Substitutions in a minibinder against a Ferrimonas thioesterase

The target is a PaaI family thioesterase from Ferrimonas.

Target sequence: MNPLDRLDRTRVHHQFCVLCGDQNPLSLGLQFRAGENTEISTSFKGKSALQGYHGILHGGVIGALLDSAMTHCLFNQGIEAVTAEMKVRYLHEIPCDAELKLIARLVTQRKGLYRVQAEIRMAGKPMARSEGKFVIRRTTPV

Starting binder sequence: MTITRTFIFDDGGDDDDDDDDPILTITVTLEDGKVTVKLALTNMTPEQAEDAMAIAAVMSALGIRRLLEAAQ

In silico complex, binder last:
Amino acid sequence: MNPLDRLDRTRVHHQFCVLCGDQNPLSLGLQFRAGENTEISTSFKGKSALQGYHGILHGGVIGALLDSAMTHCLFNQGIEAVTAEMKVRYLHEIPCDAELKLIARLVTQRKGLYRVQAEIRMAGKPMARSEGKFVIRRTTPV
Amino acid sequence: MTITRTFIFDDGGDDDDDDDDPILTITVTLEDGKVTVKLALTNMTPEQAEDAMAIAAVMSALGIRRLLEAAQ
Repeated sequence: MNPLDRLDRTRVHHQFCVLCGDQNPLSLGLQFRAGENTEISTSFKGKSALQGYHGILHGGVIGALLDSAMTHCLFNQGIEAVTAEMKVRYLHEIPCDAELKLIARLVTQRKGLYRVQAEIRMAGKPMARSEGKFVIRRTTPV
Repeated sequence: MTITRTFIFDDGGDDDDDDDDPILTITVTLEDGKVTVKLALTNMTPEQAEDAMAIAAVMSALGIRRLLEAAQ
């Protein structure tokens, strides 16, 4: 067996791990708690493995955290939905080891269209914000 | 099947800089068993574009995985 072939296969597998900062950021064991109204929240402690640039939390990880929060917010309301559109606004760089609060809430709903907002806060300050438009998953054509 | 992700890099500007915000748009399409990813970079310096591409790589991979899982 060619040693270079073995190294290539190993680098391909680890390449996905490096790109995500973790193999599956959505499986970081986030445990959301239901709050008042439709709000859910969780705390998240960053770590150096999740940095993207000079000790700064990777923007892709930030996007994944916000997406997870919005999806769980709907799931907690008994809604199984597919994201049609998500917009993320990066407000401030986040240290990769920061203590973070992740919050999401269902803002409006009309005829199977759900608008959900999520926010990442550090010490009460908004650091990144998202809004998603979700539609109910449909199993029947027509 | 198509999904769109928009990433706005807001550097604290309020009224004056909204038109000049750097934006990354990702459009993922699943068609005939193949995935197409389109990226658009708007209002970015070369350095900003390089940083945005790292974000695009992660978010595109996540979006593709989710799209393929939804198709199964």

All structures and effects on binding described here are computed predictions, not measurements.

The first variant combines p.Thr6Leu and p.Arg66Tyr. Thr6, in the binder's first strand, forms backbone hydrogen bonds with target Met86 and Val88, while Arg66, in its helix, makes a salt bridge with target Asp67. Predicted binding is greatly reduced, and the binder can no longer be placed reliably. Losing the charge pair or disturbing the strand could each be responsible. The starting design remains the incumbent, the best so far.

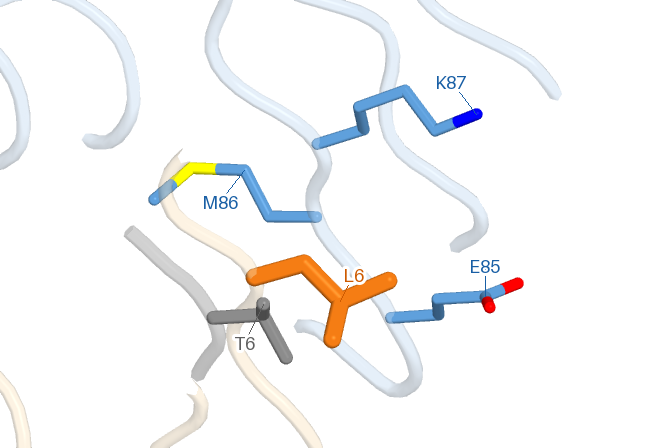
The p.Thr6Leu site near target Glu85, Met86 and Lys87, with the old side chain gray, the new one orange and target residues blue. In every panel, a dashed line is a polar contact in that particular model; the discussion ignores those that don't recur across predictions.

Next comes p.Met59Ile, at a binder helix residue that lies against target Gly60 and Gly63. Computed binding falls steeply, and the model settles on no trustworthy pose. Glycines let a neighbor approach the target backbone closely, and flexible methionine may fit there in a way that isoleucine, branched near its base, cannot.

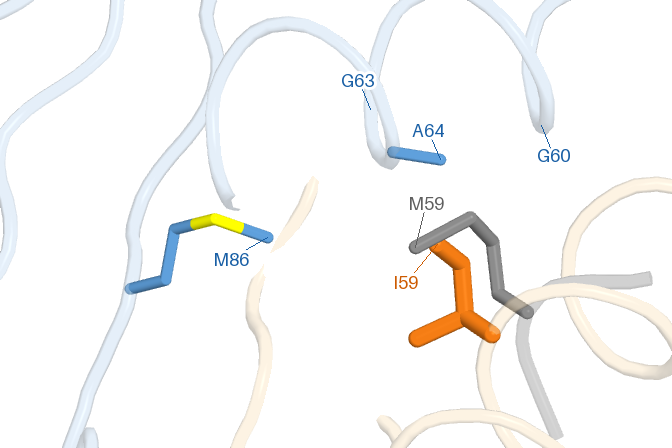
The p.Met59Ile site with target Gly60, Gly63, Ala64 and Met86.

The substitutions p.Asp16Gly and p.Ala54Ser come together. Binder Asp16 is a loop residue with no lasting target contact, and Ala54, in the helix, only grazes target His58. Predicted binding is improved, and this variant becomes the incumbent. Ser54 now hydrogen bonds to His58, while Gly16 has no consistent partner. The new bond is a plausible cause, though a more flexible, less acidic loop could also contribute.

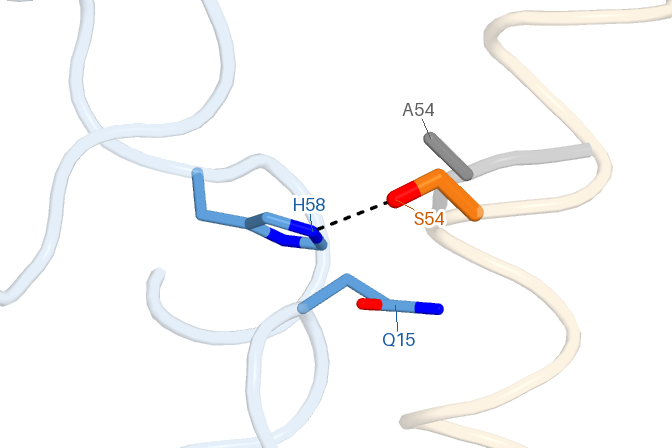
The p.Ala54Ser site with target Gln15 and His58.

Another variant pairs p.Arg5Tyr with p.Ile55Tyr. In the incumbent, Arg5 forms a salt bridge with target Asp67 and rests against Met86, and helix residue Ile55 touches target Gly59. Computed binding goes down. Tyr5 keeps only the Met86 contact, and Tyr55 spreads over target His58, Gly59, Gly60 and Tyr90, while binder Met59 loses touch with Gly60. The large ring may crowd the helix, but the missing salt bridge is another candidate.

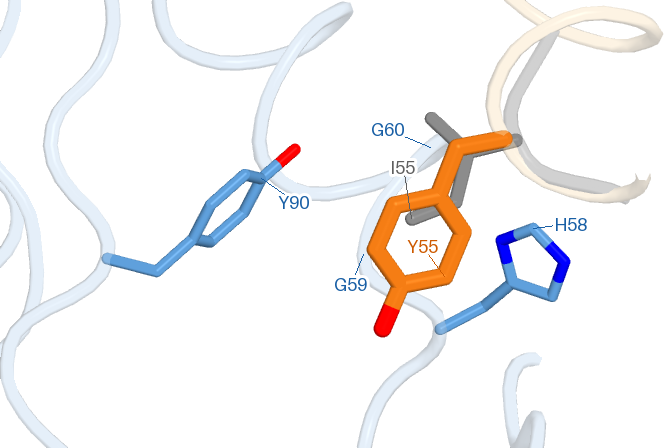
The p.Ile55Tyr site with target His58, Gly59, Gly60 and Tyr90.

With p.Asp11Phe, the change is to a binder loop residue that just brushes target Leu91. Predicted binding is stronger, making this the new incumbent. Phe11 settles against target Tyr90, and the pose shifts. Binder Thr6 gains backbone pairing with target Ala84, and Ile8 with Met86, while Thr4 loses its pairing. Binder Arg5 trades its salt bridge to Asp67 for a hydrogen bond to the backbone of target Thr83. The aromatic contact probably helps anchor this new alignment of the strands.

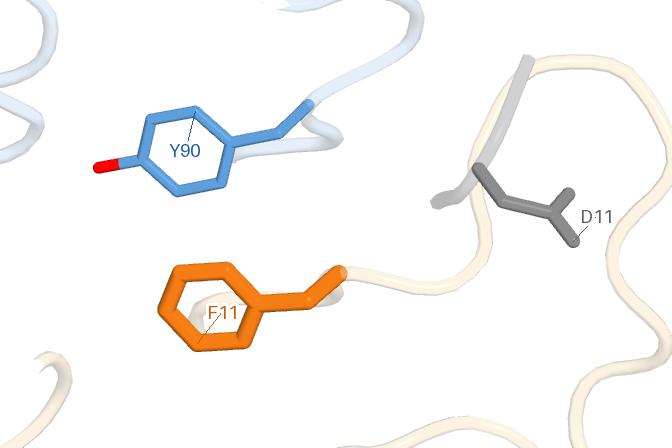
The p.Asp11Phe site with target Tyr90, the old binder laid onto the new pose.

Now p.Asp10Arg is tried with p.Glu47Arg. Binder Asp10 pairs through its backbone with target Val88 and Tyr90 and makes a salt bridge with Arg89, while helix residue Glu47 skims target Tyr53. Predicted binding is much weaker. Arg47 lies against Tyr53, and Arg10 keeps the backbone bonds but brings a positive charge close to Arg89. Binder Asp21 also loses its salt bridge to Arg89, although Asp14 gains one to target Arg129. Repulsion at position 10 is a likely cause, though it is not tested alone.

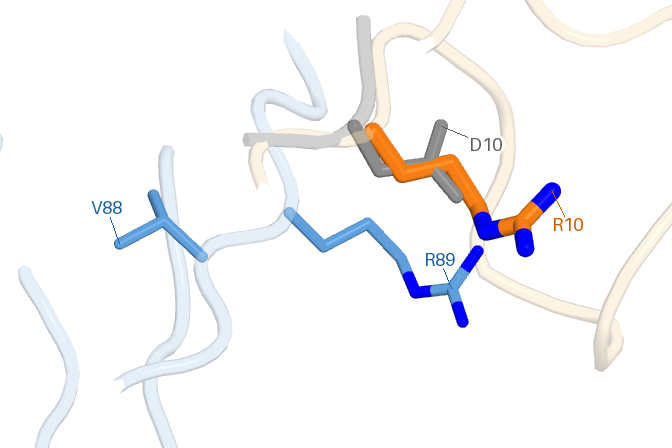
The p.Asp10Arg site with target Val88 and Arg89.

The same aspartate, bridged to target Arg89, is replaced alone in p.Asp10Tyr. Predicted binding is essentially unchanged, so the incumbent stays. Tyr10 preserves the backbone bonds and lies along target Lys87 and Arg89. The salt bridge appears replaceable, perhaps because an aromatic ring can sit comfortably against these long, positively charged side chains.

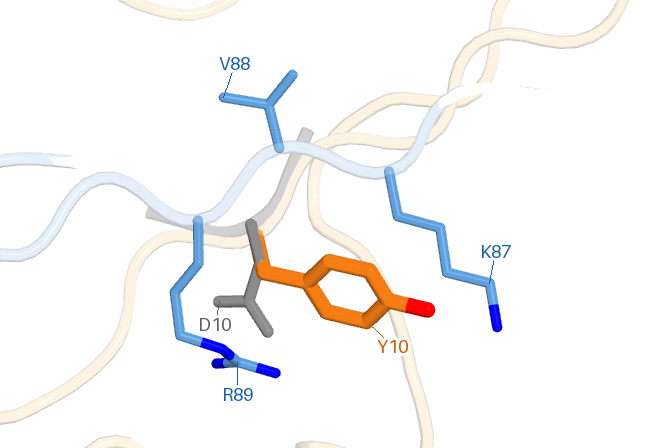
The p.Asp10Tyr site with target Lys87, Val88 and Arg89.

The following variant carries p.Ile8Leu and p.Glu47Gln. Binder Ile8 makes backbone bonds with target Met86 and Val88 and leans on Lys87, and Glu47 is at the edge of target Tyr53. Computed binding holds about level, and neither substitution is kept. Both new residues reproduce the old contacts, although binder Asp51 slips off Tyr53. Backbone pairing does not require a particular side chain, which may explain the tolerance for leucine.

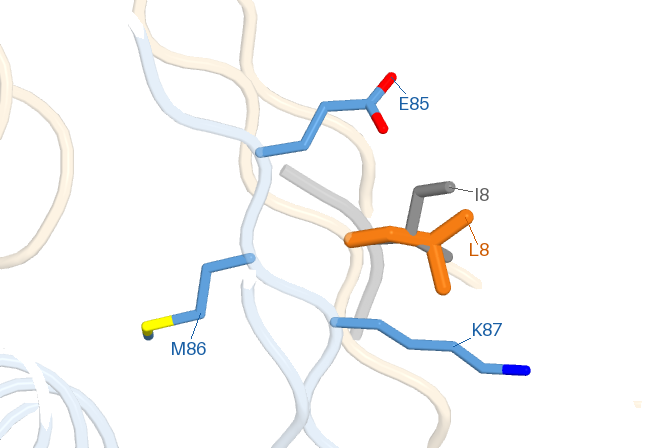
The p.Ile8Leu site with target Glu85, Met86 and Lys87.

In p.Ile8Lys with p.Ser54Gln, the binder residues replaced are the isoleucine beside target Lys87 and the serine bonded to target His58. Predicted binding is reduced. Lys8 retains the strand contacts, but Gln54 makes only glancing contact with His58, and binder Asp51 leaves Tyr53. Glutamine may be too long to make the serine's hydrogen bond, and a lysine next to Lys87 may also be unwelcome.

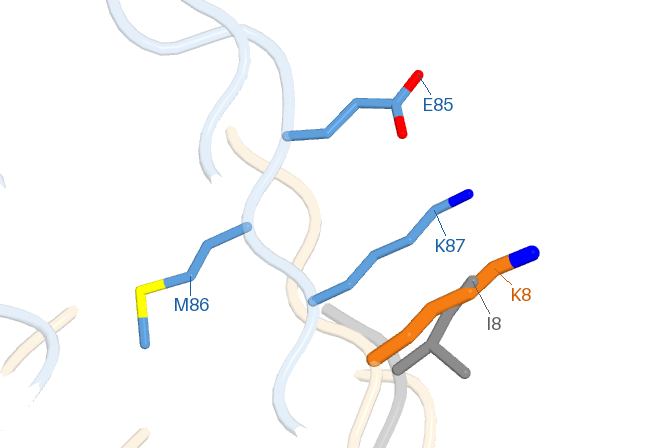
The p.Ile8Lys site with target Glu85, Met86 and Lys87.

Then p.Ile8Thr joins p.Arg66Leu, changing the binder's contact with target Lys87 and its salt bridge partner for target Asp67. Computed binding goes down. Thr8 keeps the isoleucine's contacts, whereas Leu66 finds no stable partner. Binder Leu62 also loses Asp67, and Asp51 loses Tyr53. The broken charge pair seems the likelier cause, although threonine may share the cost.

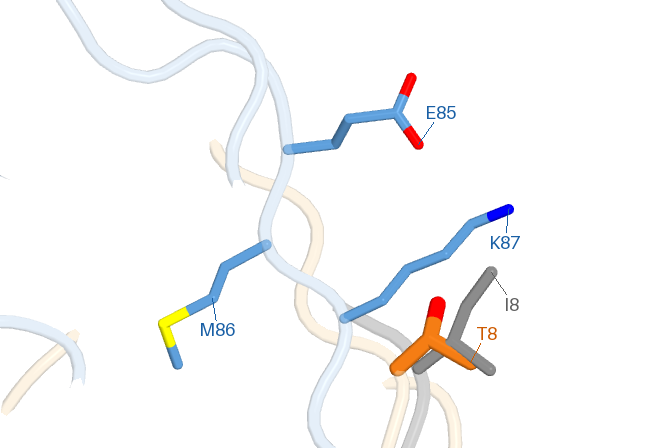
The p.Ile8Thr site with target Glu85, Met86 and Lys87.

On its own, p.Leu62Ser alters a binder helix residue that rests against target Asp67. The result is weaker predicted binding. Ser62 hardly reaches the aspartate, suggesting that leucine's bulk is needed to fill the space between the helices.

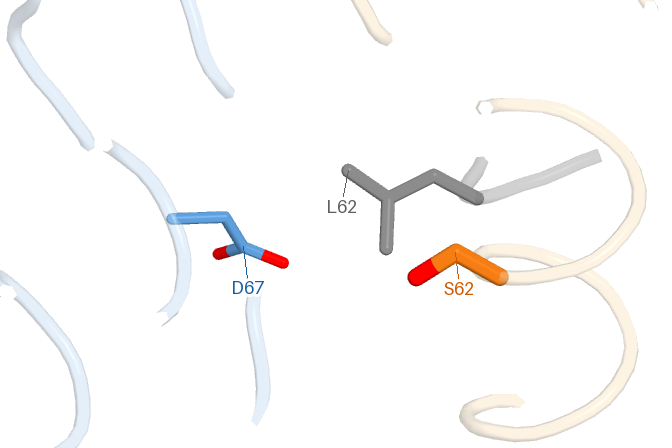
The p.Leu62Ser site with target Asp67.

Neighboring strand residues change in p.Ile8Met and p.Phe9Thr. Binder Ile8 lies by target Lys87, and Phe9 covers target Met86, Val88 and Tyr90. Computed binding drops sharply. Met8 maintains the old contacts, but Thr9 reaches only Tyr90, and the binder loop loses contacts with target Arg89 and His92. Removing a large ring from a hydrophobic patch probably explains much of the loss, though the substitutions are not separated.

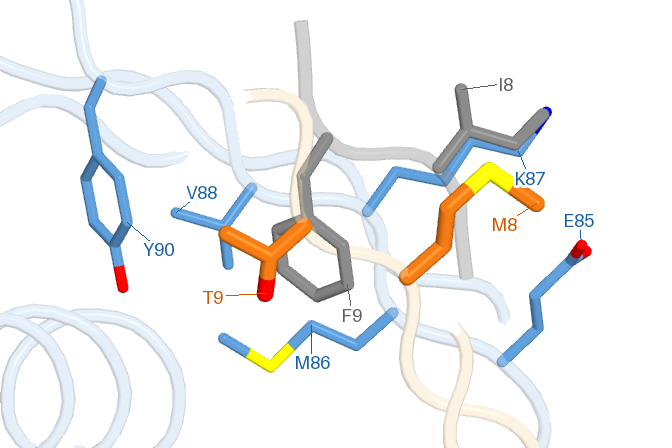
The p.Ile8Met and p.Phe9Thr sites with target Glu85, Met86, Lys87, Val88 and Tyr90.

At the binder's C terminus, p.Gln72Phe replaces a residue in faint contact with target Arg138. Predicted binding is reduced. Phe72 has no regular target contact, and elsewhere binder Asp14 gains a hydrogen bond to target His92 while Asp51 loses Tyr53. These changes offer no clear explanation.

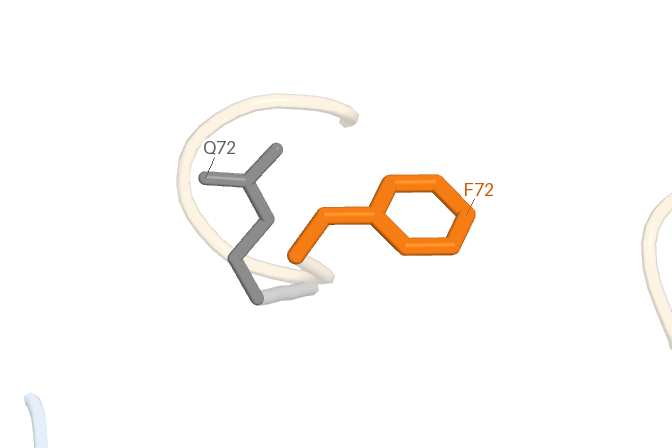
The p.Gln72Phe site, the old binder laid onto the new pose, with no target residue close enough to be drawn.

The single substitution p.Arg66Phe returns to the binder arginine paired with target Asp67. Predicted binding is weaker. Phe66 scarcely meets Asp67, and binder Leu62 loses its contact there too. With nothing else changed, this is direct support for keeping arginine, presumably because a neutral ring cannot complement the aspartate's charge.

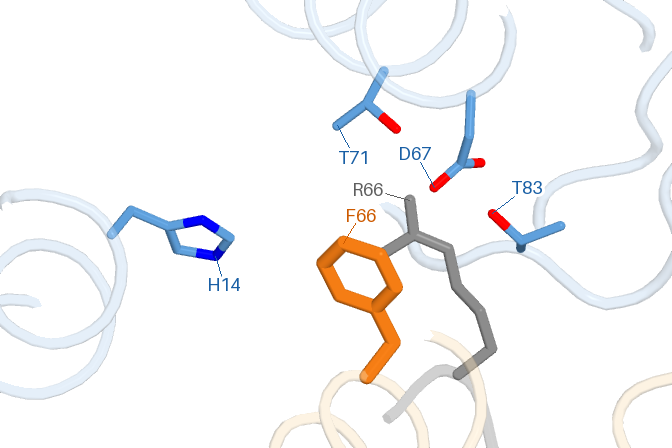
The p.Arg66Phe site with target His14, Asp67, Thr71 and Thr83.

Phenylalanines enter the binder helix through p.Glu47Phe and p.Ser54Phe. Glu47 brushes target Tyr53, and Ser54 hydrogen bonds to target His58. Computed binding goes down a long way. Phe47 makes no sustained contact, and Phe54 only grazes His58, although binder Glu69 gains a backbone hydrogen bond with target Arg137. The variant appears to give up a polar bond without burying either ring against the target.

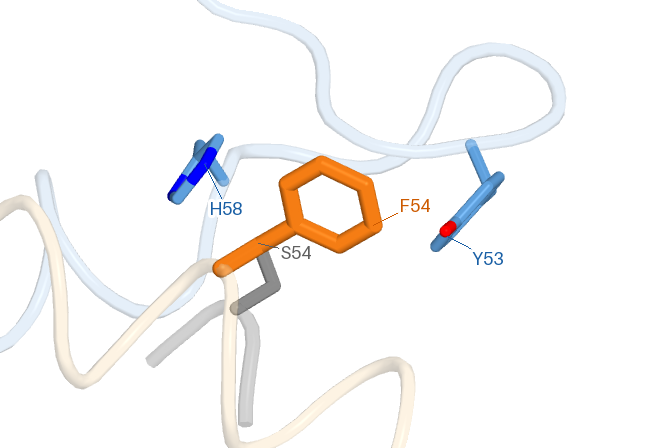
The p.Ser54Phe site with target Tyr53 and His58.

In the binder loop, p.Gly12Trp replaces a glycine that lightly touches target Arg89. Predicted binding is reduced. Trp12 reaches target Leu91, but binder Asp10 and Gly13 lose contacts with Arg89, and Asp14 leaves His92. Glycine may permit a loop shape that is worth more than the added hydrophobic contact.

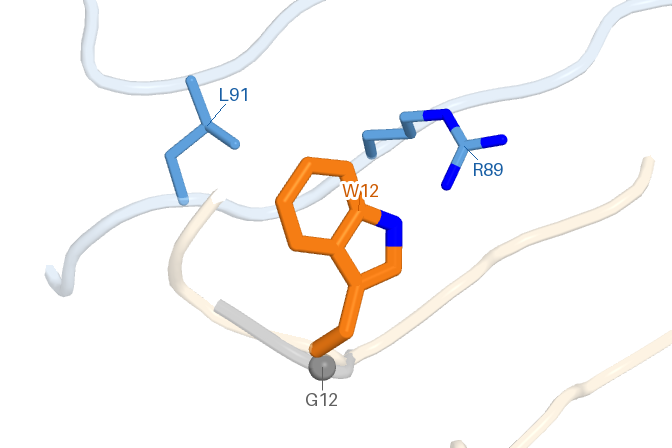
The p.Gly12Trp site with target Arg89 and Leu91.

The pair p.Asp51His and p.Ile55Val changes the binder helix. Asp51 touches and hydrogen bonds to target Tyr53, and Ile55 sits over target Gly59 and Gly60. Computed binding goes up, and the variant takes over as incumbent. His51 lies against Tyr53 without the hydrogen bond, and Val55 touches only Gly59. The contacts alone do not explain the gain. Histidine's ring may suit the tyrosine, or the smaller valine may seat the helix more easily.

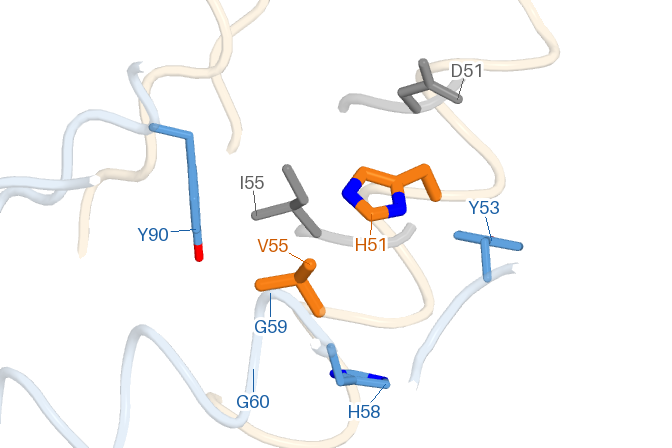
The p.Ile55Val and p.Asp51His sites with target Tyr53, His58, Gly59, Gly60 and Tyr90.

Next, p.Arg5Glu accompanies p.Ile26Val. Binder Arg5 hydrogen bonds to the backbone of target Thr83 and touches Ala84, while Ile26, in the second strand, has no persistent target contact. Predicted binding is weaker. Glu5 touches Thr83 without the hydrogen bond, and Val26 stays clear of the target. Binder Arg66 picks up a bond to Thr83, but Met59 loses target Gly60. Glutamate cannot donate a hydrogen bond as arginine does, which may matter, as might altered packing within the binder.

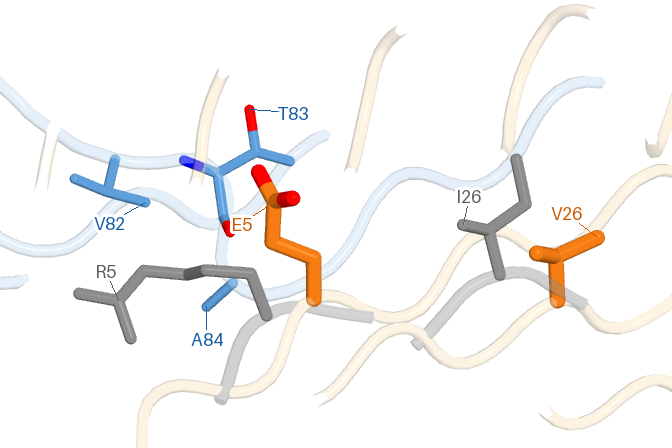
The p.Arg5Glu and p.Ile26Val substitutions, shown with target Val82, Thr83 and Ala84.

A further variant combines p.Asp17Pro and p.Arg66Gln. Binder loop residue Asp17 has no fixed target partner, while Arg66 bridges to target Asp67 and touches Thr83. Computed binding goes down. Gln66 hydrogen bonds to Asp67, and Pro17 grazes target Arg89, but binder Asp18 loses its salt bridge to Arg89 and Met59 loses Gly60. A neutral bond may be a poor replacement for the charge pair, and proline may also distort the loop.

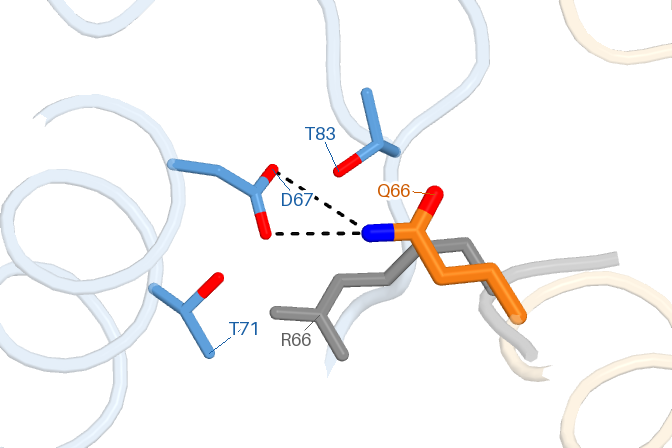
The p.Arg66Gln site with target Asp67, Thr71 and Thr83.

The best design overall carries p.Asp11Phe, p.Asp16Gly, p.Asp51His, p.Ala54Ser and p.Ile55Val. Its predicted binding is much stronger than that of the starting design, and its interface is modelled with confidence.

Final binder sequence: MTITRTFIFDFGGDDGDDDDDPILTITVTLEDGKVTVKLALTNMTPEQAEHAMSVAAVMSALGIRRLLEAAQ

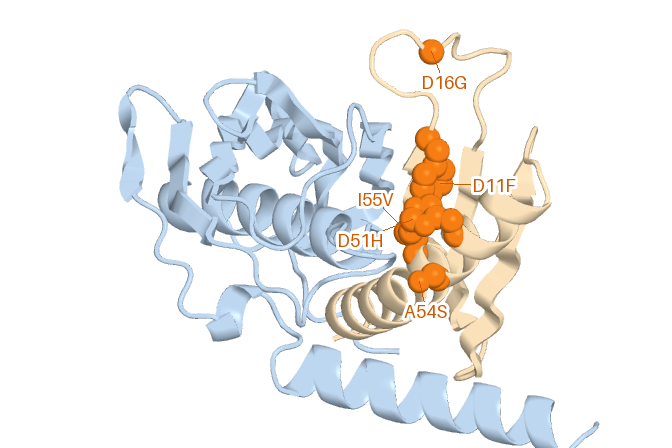
The whole final complex, with the target pale blue, the binder pale orange and side chains that differ from the start as orange spheres.

The predictions favor a binder that pairs its strand, through positions 6, 8 and 10, with the target backbone from Ala84 to Tyr90. They favor phenylalanine at binder position 9, over target Met86, Val88 and Tyr90, and another at 11, against Tyr90. Position 8 accepts isoleucine or leucine, and position 10 aspartate or tyrosine. Arg5 bonds to the backbone of target Thr83, and a loop that keeps Gly12 brings binder Asp18 and Asp21 to target Arg89.

Along the binder helix, the favored residues are Met59 over target Gly60 and Gly63, Leu62 against Ala64 and Asp67, and a positively charged Arg66 facing Asp67. Small, polar Ser54 at target His58 and the combination of His51 at Tyr53 with Val55 at Gly59 are also favored, though each was tested only within a pair. The predictions argue against isoleucine at 59, serine at 62, a neutral residue at 66, tryptophan at 12 and phenylalanine at 72. Less certainly, they warn against shrinking Phe9, adding bulk at 54 or 55, or placing a positive charge beside target Arg89.